The target is the ferrichrome-binding periplasmic protein of Gracilibacillus boraciitolerans.

Target sequence: MPLEQVLSYQPDLLILSTVDSMTGQLTDYEEIAPTYVFKPEDHNDIRQQIKIIGEIVGKSDEAEARLNEYDSKVTEAKEQLVNTVGDETVAIIWVAGDQYFMFEQDRHAAKVLYEELGLTPSALTVELGAAEANWNPISLEKLAELEADHLFLLAEEGVTGVDALENSSVYQNLKAVQNDHVYHYTDPSNWTNKGIIAYEKTIEDVTEAFNN

Starting minibinder sequence: SEMVIVIIIEDDDTVVIELPDGTIIDITVDDETGSVSVSIKDADDDDDDIVSYFFNPDDDIFTLNGGDSDDIEIEVEVDDDGTVAVIIRFRLPQ

All structures and binding outcomes here are predictions, with no affinity measurements to support them.

## Candidate 1

The binder receives p.Val16Ile/p.Val84Ile/p.Ile87Leu. Its Val16 rests against target Lys194 and its Ile87 against target Tyr9, while Val84 has no lasting partner.

The candidate ranks level with the parent sequence, here the starting design, which is kept. Ile16 and Leu87 retain the same partners, and Ile84 only grazes target Met1. These aliphatic swaps probably change too little to matter.

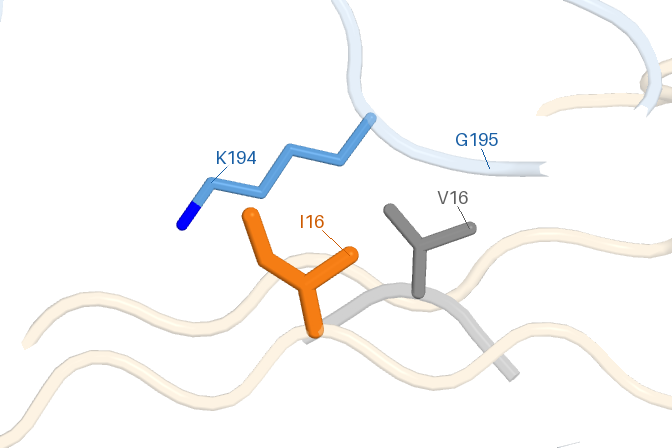
The p.Val16Ile site beside target Lys194 and Gly195, with the old side chain gray, the new one orange and target residues blue. These views use one predicted model apiece and draw its polar contacts as dashes; some don't hold up in repeat predictions, and the text doesn't count them.

## Candidate 2

Next comes p.Glu10Asp/p.Leu19Lys/p.Glu77Leu. Binder Glu10, in a loop, makes a backbone hydrogen bond to target Ser17 and touches Ser21. Binder Leu19 skims target Ile53, and Glu77 lies against target Tyr9.

Predicted affinity is much lower, so the parent sequence stays. The binder sits differently: Asp10 nears the like-charged target Asp20, Lys19 finds no stable partner, and Leu77 touches target Met1 and Tyr9. Charge repulsion or the loss of hydrophobic Leu19 could be responsible, but neither is isolated.

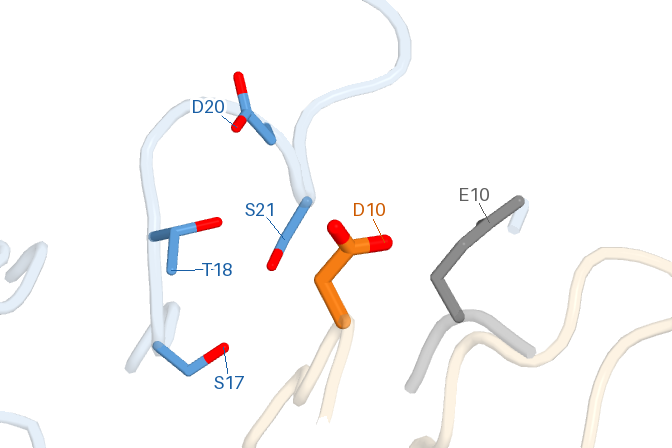
The p.Glu10Asp site with target Ser17, Thr18, Asp20 and Ser21.

## Candidate 3

In p.Val15Ser/p.Leu19Tyr/p.Ile87Tyr, three aliphatic binder residues change. Val15 lightly brushes target Ser17 and Phe38, Leu19 skims target Ile53, and Ile87 meets target Tyr9.

This combination is computed to be strongly unfavorable and is dropped. Tyr19 reaches target Ile53 and Val57 and Tyr87 keeps target Tyr9, but Ser15 loses target Phe38, and binder Ile8 leaves target Val6. Both candidates replacing Leu19 fare badly, suggesting it may support the binder's own fold, though other mutations accompany it each time.

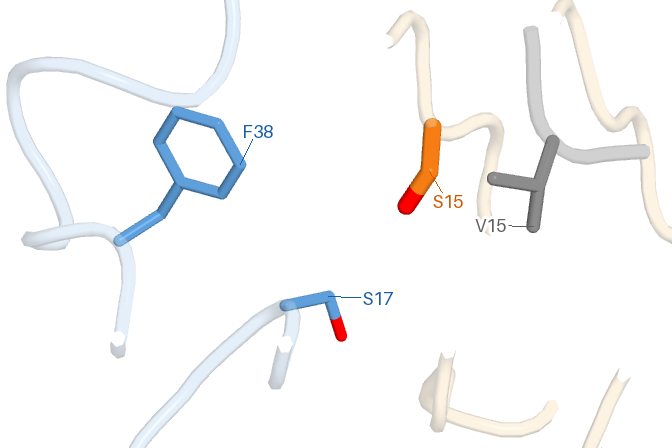
The p.Val15Ser site with target Ser17 and Phe38.

## Candidate 4

The single mutation p.Glu10Gln removes the charge from the binder residue that contacts target Ser17 and Ser21.

The predicted effect is neutral, and Glu10 stays. Gln10 reproduces both contacts, so the charge appears dispensable, as suits a hydrogen bond made through the backbone.

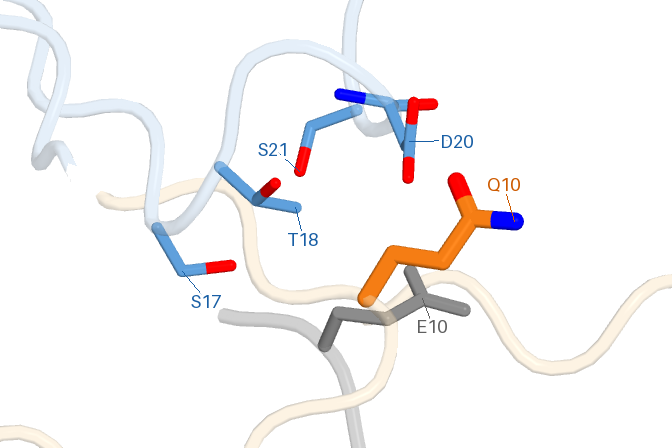
The p.Glu10Gln site with target Ser17, Thr18, Asp20 and Ser21.

## Candidate 5

With p.Glu10Asn, the same binder neighbor of target Ser17 and Ser21 becomes both uncharged and shorter.

The ranking does not move, nor does the parent sequence change. Asn10 adds hydrogen bonds to target Ser21 and the backbone of Asp20. Such bonds may merely replace those made with water.

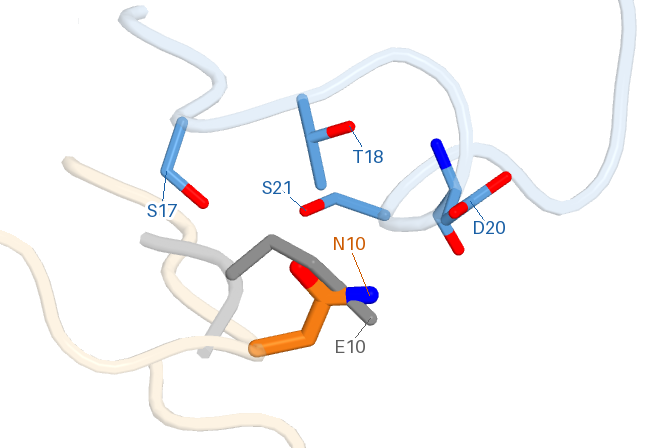
The p.Glu10Asn site, with the old binder overlaid on the new pose, near target Ser17, Asp20 and Ser21.

## Candidate 6

The mutation p.Val4Arg falls in the binder's first strand. Val4 touches target Gln10 and Pro11, and its backbone pairs with target Asp12 and Leu13.

Predicted affinity is essentially unchanged, and Val4 is retained. Arg4 gives up target Pro11 but hydrogen-bonds to the backbone of Tyr9 and Gln10. The strand pairing survives, which likely explains the tolerance.

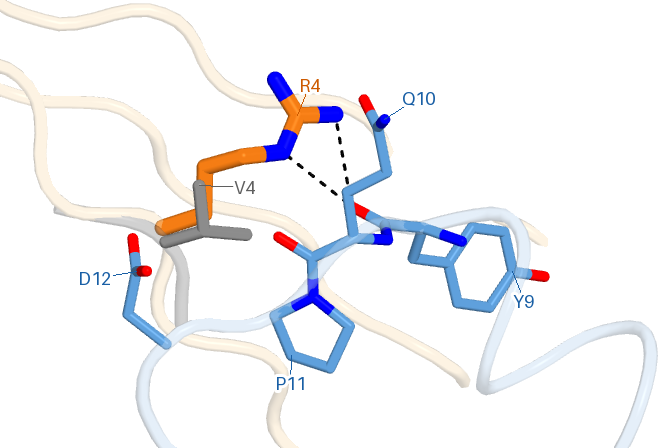
The p.Val4Arg site with target Tyr9, Gln10, Pro11 and Asp12.

## Candidate 7

In the binder's third strand, p.Ile24Phe enlarges a residue that leans on target Ile197.

The candidate is predicted to bind about as well as the parent sequence and is not adopted. Phe24 has the same single partner, so the ring seems to find no additional surface to cover.

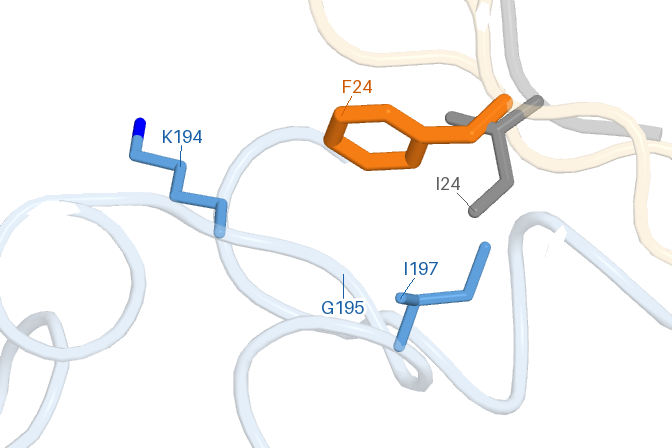
The p.Ile24Phe site with target Lys194, Gly195 and Ile197.

## Candidate 8

Here p.Thr83Val swaps a hydroxyl for a methyl group in the binder's eighth strand, where Thr83 just reaches target Met1.

The mutation is computed to be neutral and is left behind. Val83 remains marginal to the interface, and a new salt bridge elsewhere, from binder Asp47 to target Lys201, brings no evident benefit.

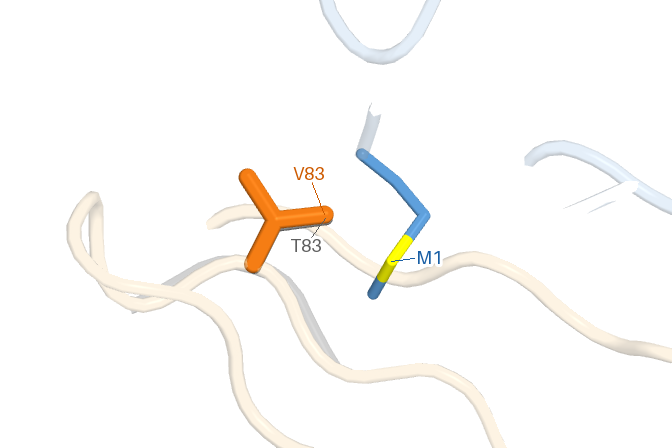
The p.Thr83Val site with target Met1.

## Candidate 9

This candidate carries p.Ile9Val/p.Asp13Lys/p.Glu77Asp. Binder Ile9 rests on target Ser17, which Asp13 also grazes, and binder Glu77 contacts target Tyr9.

It ranks alongside the parent sequence, which stands. Asp77 gains a hydrogen bond to target Tyr9, while the smaller Val9 loosens against target Ser17 and Lys13 stays peripheral. Small gains and losses may cancel.

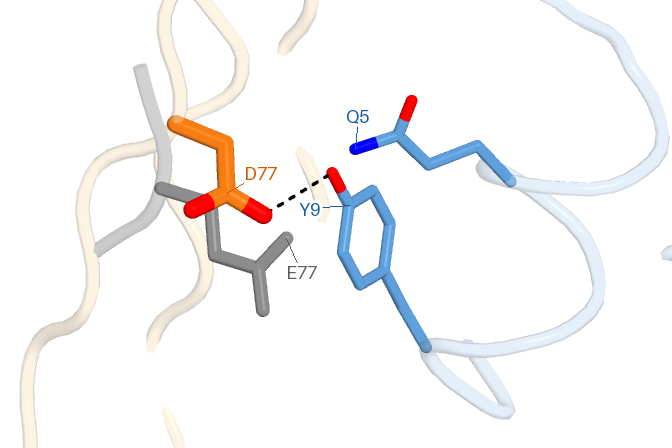
The p.Glu77Asp site with target Gln5 and Tyr9.

## Candidate 10

The next mutations are p.Ile5Ala/p.Pro20Phe/p.Ile87Leu. Binder Ile5 contacts target Leu13, and Ile87 contacts target Tyr9. Binder Pro20, in a loop, nestles among target Val57, Lys59, Glu62 and Ala63.

The predicted effect is negative, and the set is discarded. Ala5 and Leu87 keep their partners, but Phe20 holds only target Val57 and Lys59, and binder Glu18 loses target Ile50 and its salt bridge to Arg66. Since Leu87 is tolerated in candidate 1, a poorly fitting ring at 20 or thinner packing at 5 is the likelier cause.

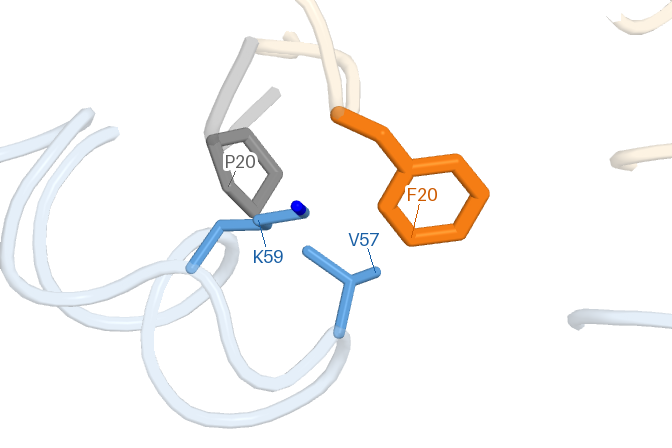
The p.Pro20Phe site, with the old binder overlaid on the new pose, near target Val57 and Lys59.

## Candidate 11

In p.Ile8Leu/p.Ala43Gly/p.Glu77Lys, binder Ile8 starts out against target Val6 and Leu16, with its backbone paired to Ile15 and Ser17. Binder Ala43 touches target Ile197, and Glu77 touches target Tyr9.

No real change in affinity is predicted, so the parent sequence remains. Leu8 keeps the pairing but loses target Val6, Gly43 disengages, and Lys77 only brushes target Tyr9 and Met1. A new salt bridge between binder Asp12 and target Arg107 may compensate.

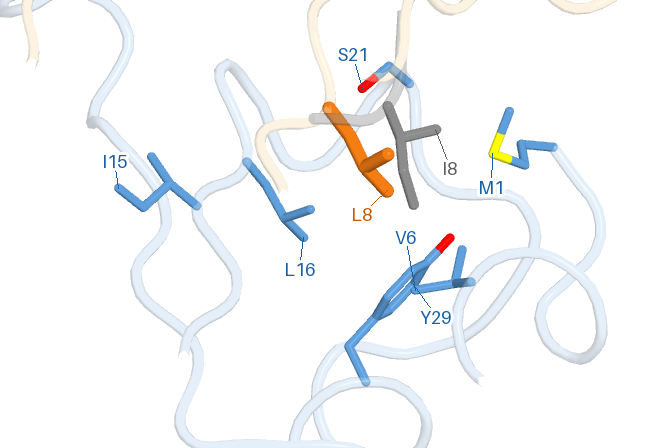
The p.Ile8Leu site with target Val6, Ile15 and Leu16.

## Candidate 12

The binder now takes p.Glu2Tyr/p.Ile9Leu/p.Val15Asp. Its Glu2 faintly contacts target Asp12, Ile9 rests on target Ser17, and Val15 brushes target Ser17 and Phe38.

The computed effect is negligible, and none of the three is kept. All the new residues make only glancing contacts, Asp15 with target His43. Tolerance of a charge here suggests that position 15 need not be hydrophobic, making Ser15 a weaker suspect in candidate 3.

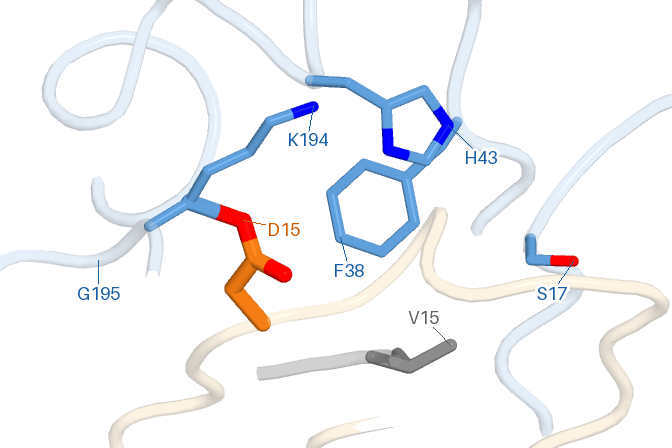
The p.Val15Asp site with target Ser17, Phe38 and His43.

## Candidate 13

The mutation p.Glu18Ile sits in the binder's second strand. Glu18 lies against target Ile50 and Ile196, forms a salt bridge with Arg66 and hydrogen-bonds to the Ile196 backbone.

This candidate is predicted to bind better and becomes the parent sequence. Ile18 surrenders the polar bonds and settles against target Ile53, Glu62 and Ala63, while binder Val16 gains target Ile50. This largely hydrophobic helical surface probably suits a branched aliphatic residue more than a carboxylate, which is costly to strip of water.

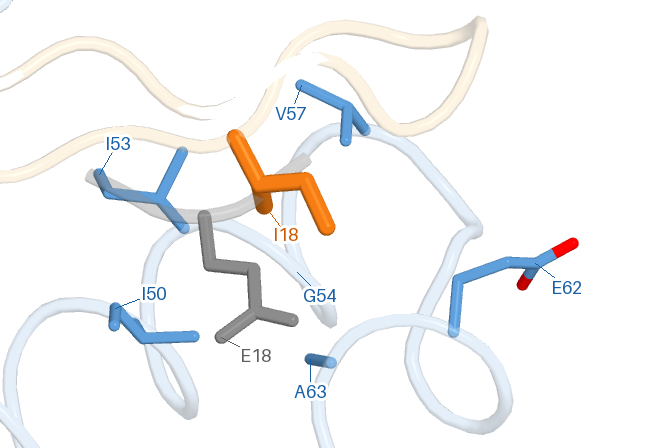
The p.Glu18Ile site, with the old binder overlaid on the new pose, among target Ile50, Ile53, Val57, Glu62 and Ala63.

## Candidate 14

Onto the Ile18 parent sequence goes p.Glu10Ser/p.Thr14Glu/p.Glu32Asp. Binder Glu10 now contacts target Ser17, Asp20 and Ser21. Binder Thr14 touches target Lys194 and bonds through its backbone to Gln49, while Glu32 skims target Ala133 and Asn134.

The candidate ties with the parent sequence and goes no further. Ser10 hydrogen-bonds to target Ser21, Glu14 adds target Asn44 and Ile46, and Asp32 meets target Asn134. As with Asn10, extra polar contacts seem to earn little.

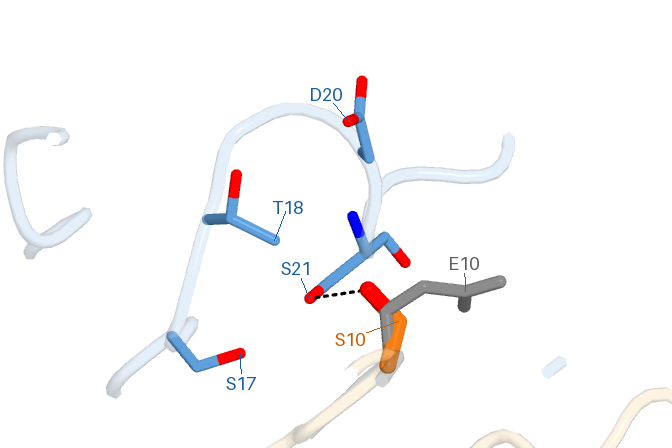
The p.Glu10Ser site with target Ser17, Thr18, Asp20 and Ser21.

## Candidate 15

In the binder's seventh strand, p.Asp79Met replaces a residue that touches target Met1 and hydrogen-bonds to its backbone.

Predicted affinity holds steady, and Asp79 stays. Met79 lies against target Met1 and Gln5 without the hydrogen bond, apparently an even exchange.

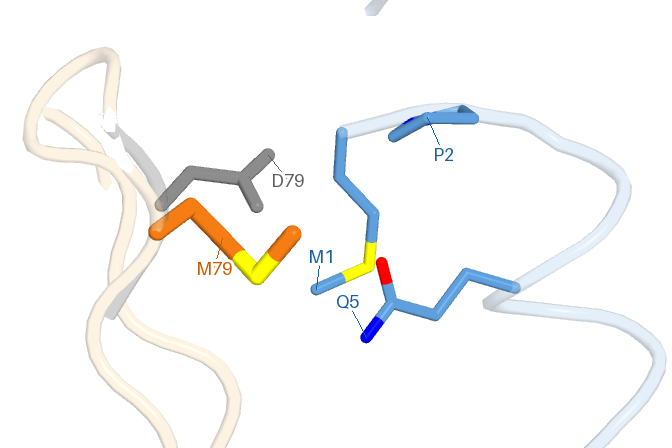
The p.Asp79Met site with target Met1, Pro2 and Gln5.

## Candidate 16

The mutations are p.Ile9Leu/p.Glu10Met/p.Lys41Asp. Binder Ile9 contacts target Ser17, and Glu10 contacts target Ser17, Asp20 and Ser21. Binder Lys41 touches target Ile197 and forms a salt bridge with Glu200, but lies near the positive Arg66 and Lys73.

The candidate ranks higher, and all three mutations are carried forward. Leu9 keeps target Ser17, while Met10 trades backbone hydrogen bonds for packing against target Thr18, Asp20 and Ser21. Asp41 forms a salt bridge with target Arg66, which Glu18 once engaged, although it now faces the like-charged Glu200. Better charge matching and methionine packing are both plausible causes, but no mutation here is tested alone.

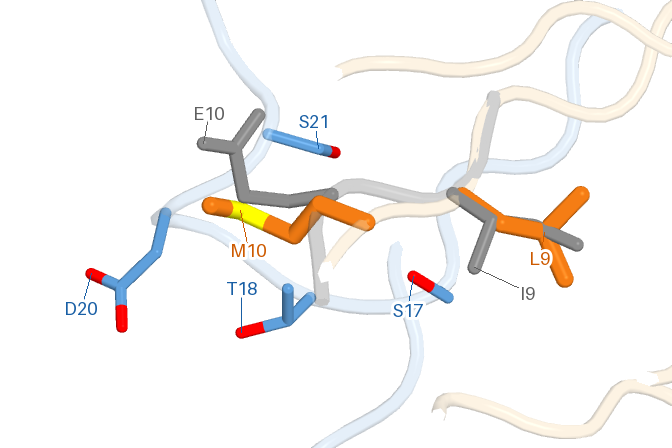
The p.Glu10Met and p.Ile9Leu sites with target Ser17, Thr18, Asp20 and Ser21.

## What the predictions favor

The best design is candidate 16, carrying p.Ile9Leu/p.Glu10Met/p.Glu18Ile/p.Lys41Asp. It ranks far higher than the start, and its interface is modelled with confidence.

Final sequence: SEMVIVIILMDDDTVVIILPDGTIIDITVDDETGSVSVSIDDADDDDDDIVSYFFNPDDDIFTLNGGDSDDIEIEVEVDDDGTVAVIIRFRLPQ

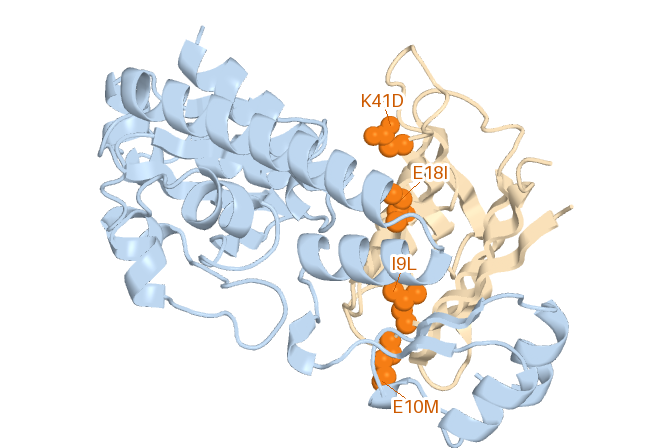
The whole final complex, with the target pale blue, the binder pale orange and side chains that differ from the start as orange spheres.

The predictions favor a binder strand, residues 4 to 8, whose backbone pairs with the target from Asp12 to Ser17, with aliphatic side chains at 5 to 8 covering target Leu13 to Leu16. Binder positions 16, 18 and 24 suit hydrophobic residues facing target Ile46, Ile50, Ile53 and Ile197. Isoleucine at 18 is the only mutation shown to improve the ranking by itself.

Around this core, the models favor methionine at binder position 10 and aspartate at 41 near target Arg66, with the evidence applying only jointly with Leu9. Binder Asp12 supplies further salt bridges to target Arg107 and Lys194, and Asp26 bonds to the target backbone from Ile196 to Ala198.

Avoid glutamate at binder position 18. Replacing Leu19, putting aspartate at 10 beside target Asp20, shrinking Ile5 and enlarging Pro20 also look risky, though each appears only in combination. Extra hydrogen bonds at binder positions 4 and 10, or swaps near target Met1, bring no predicted gain on their own.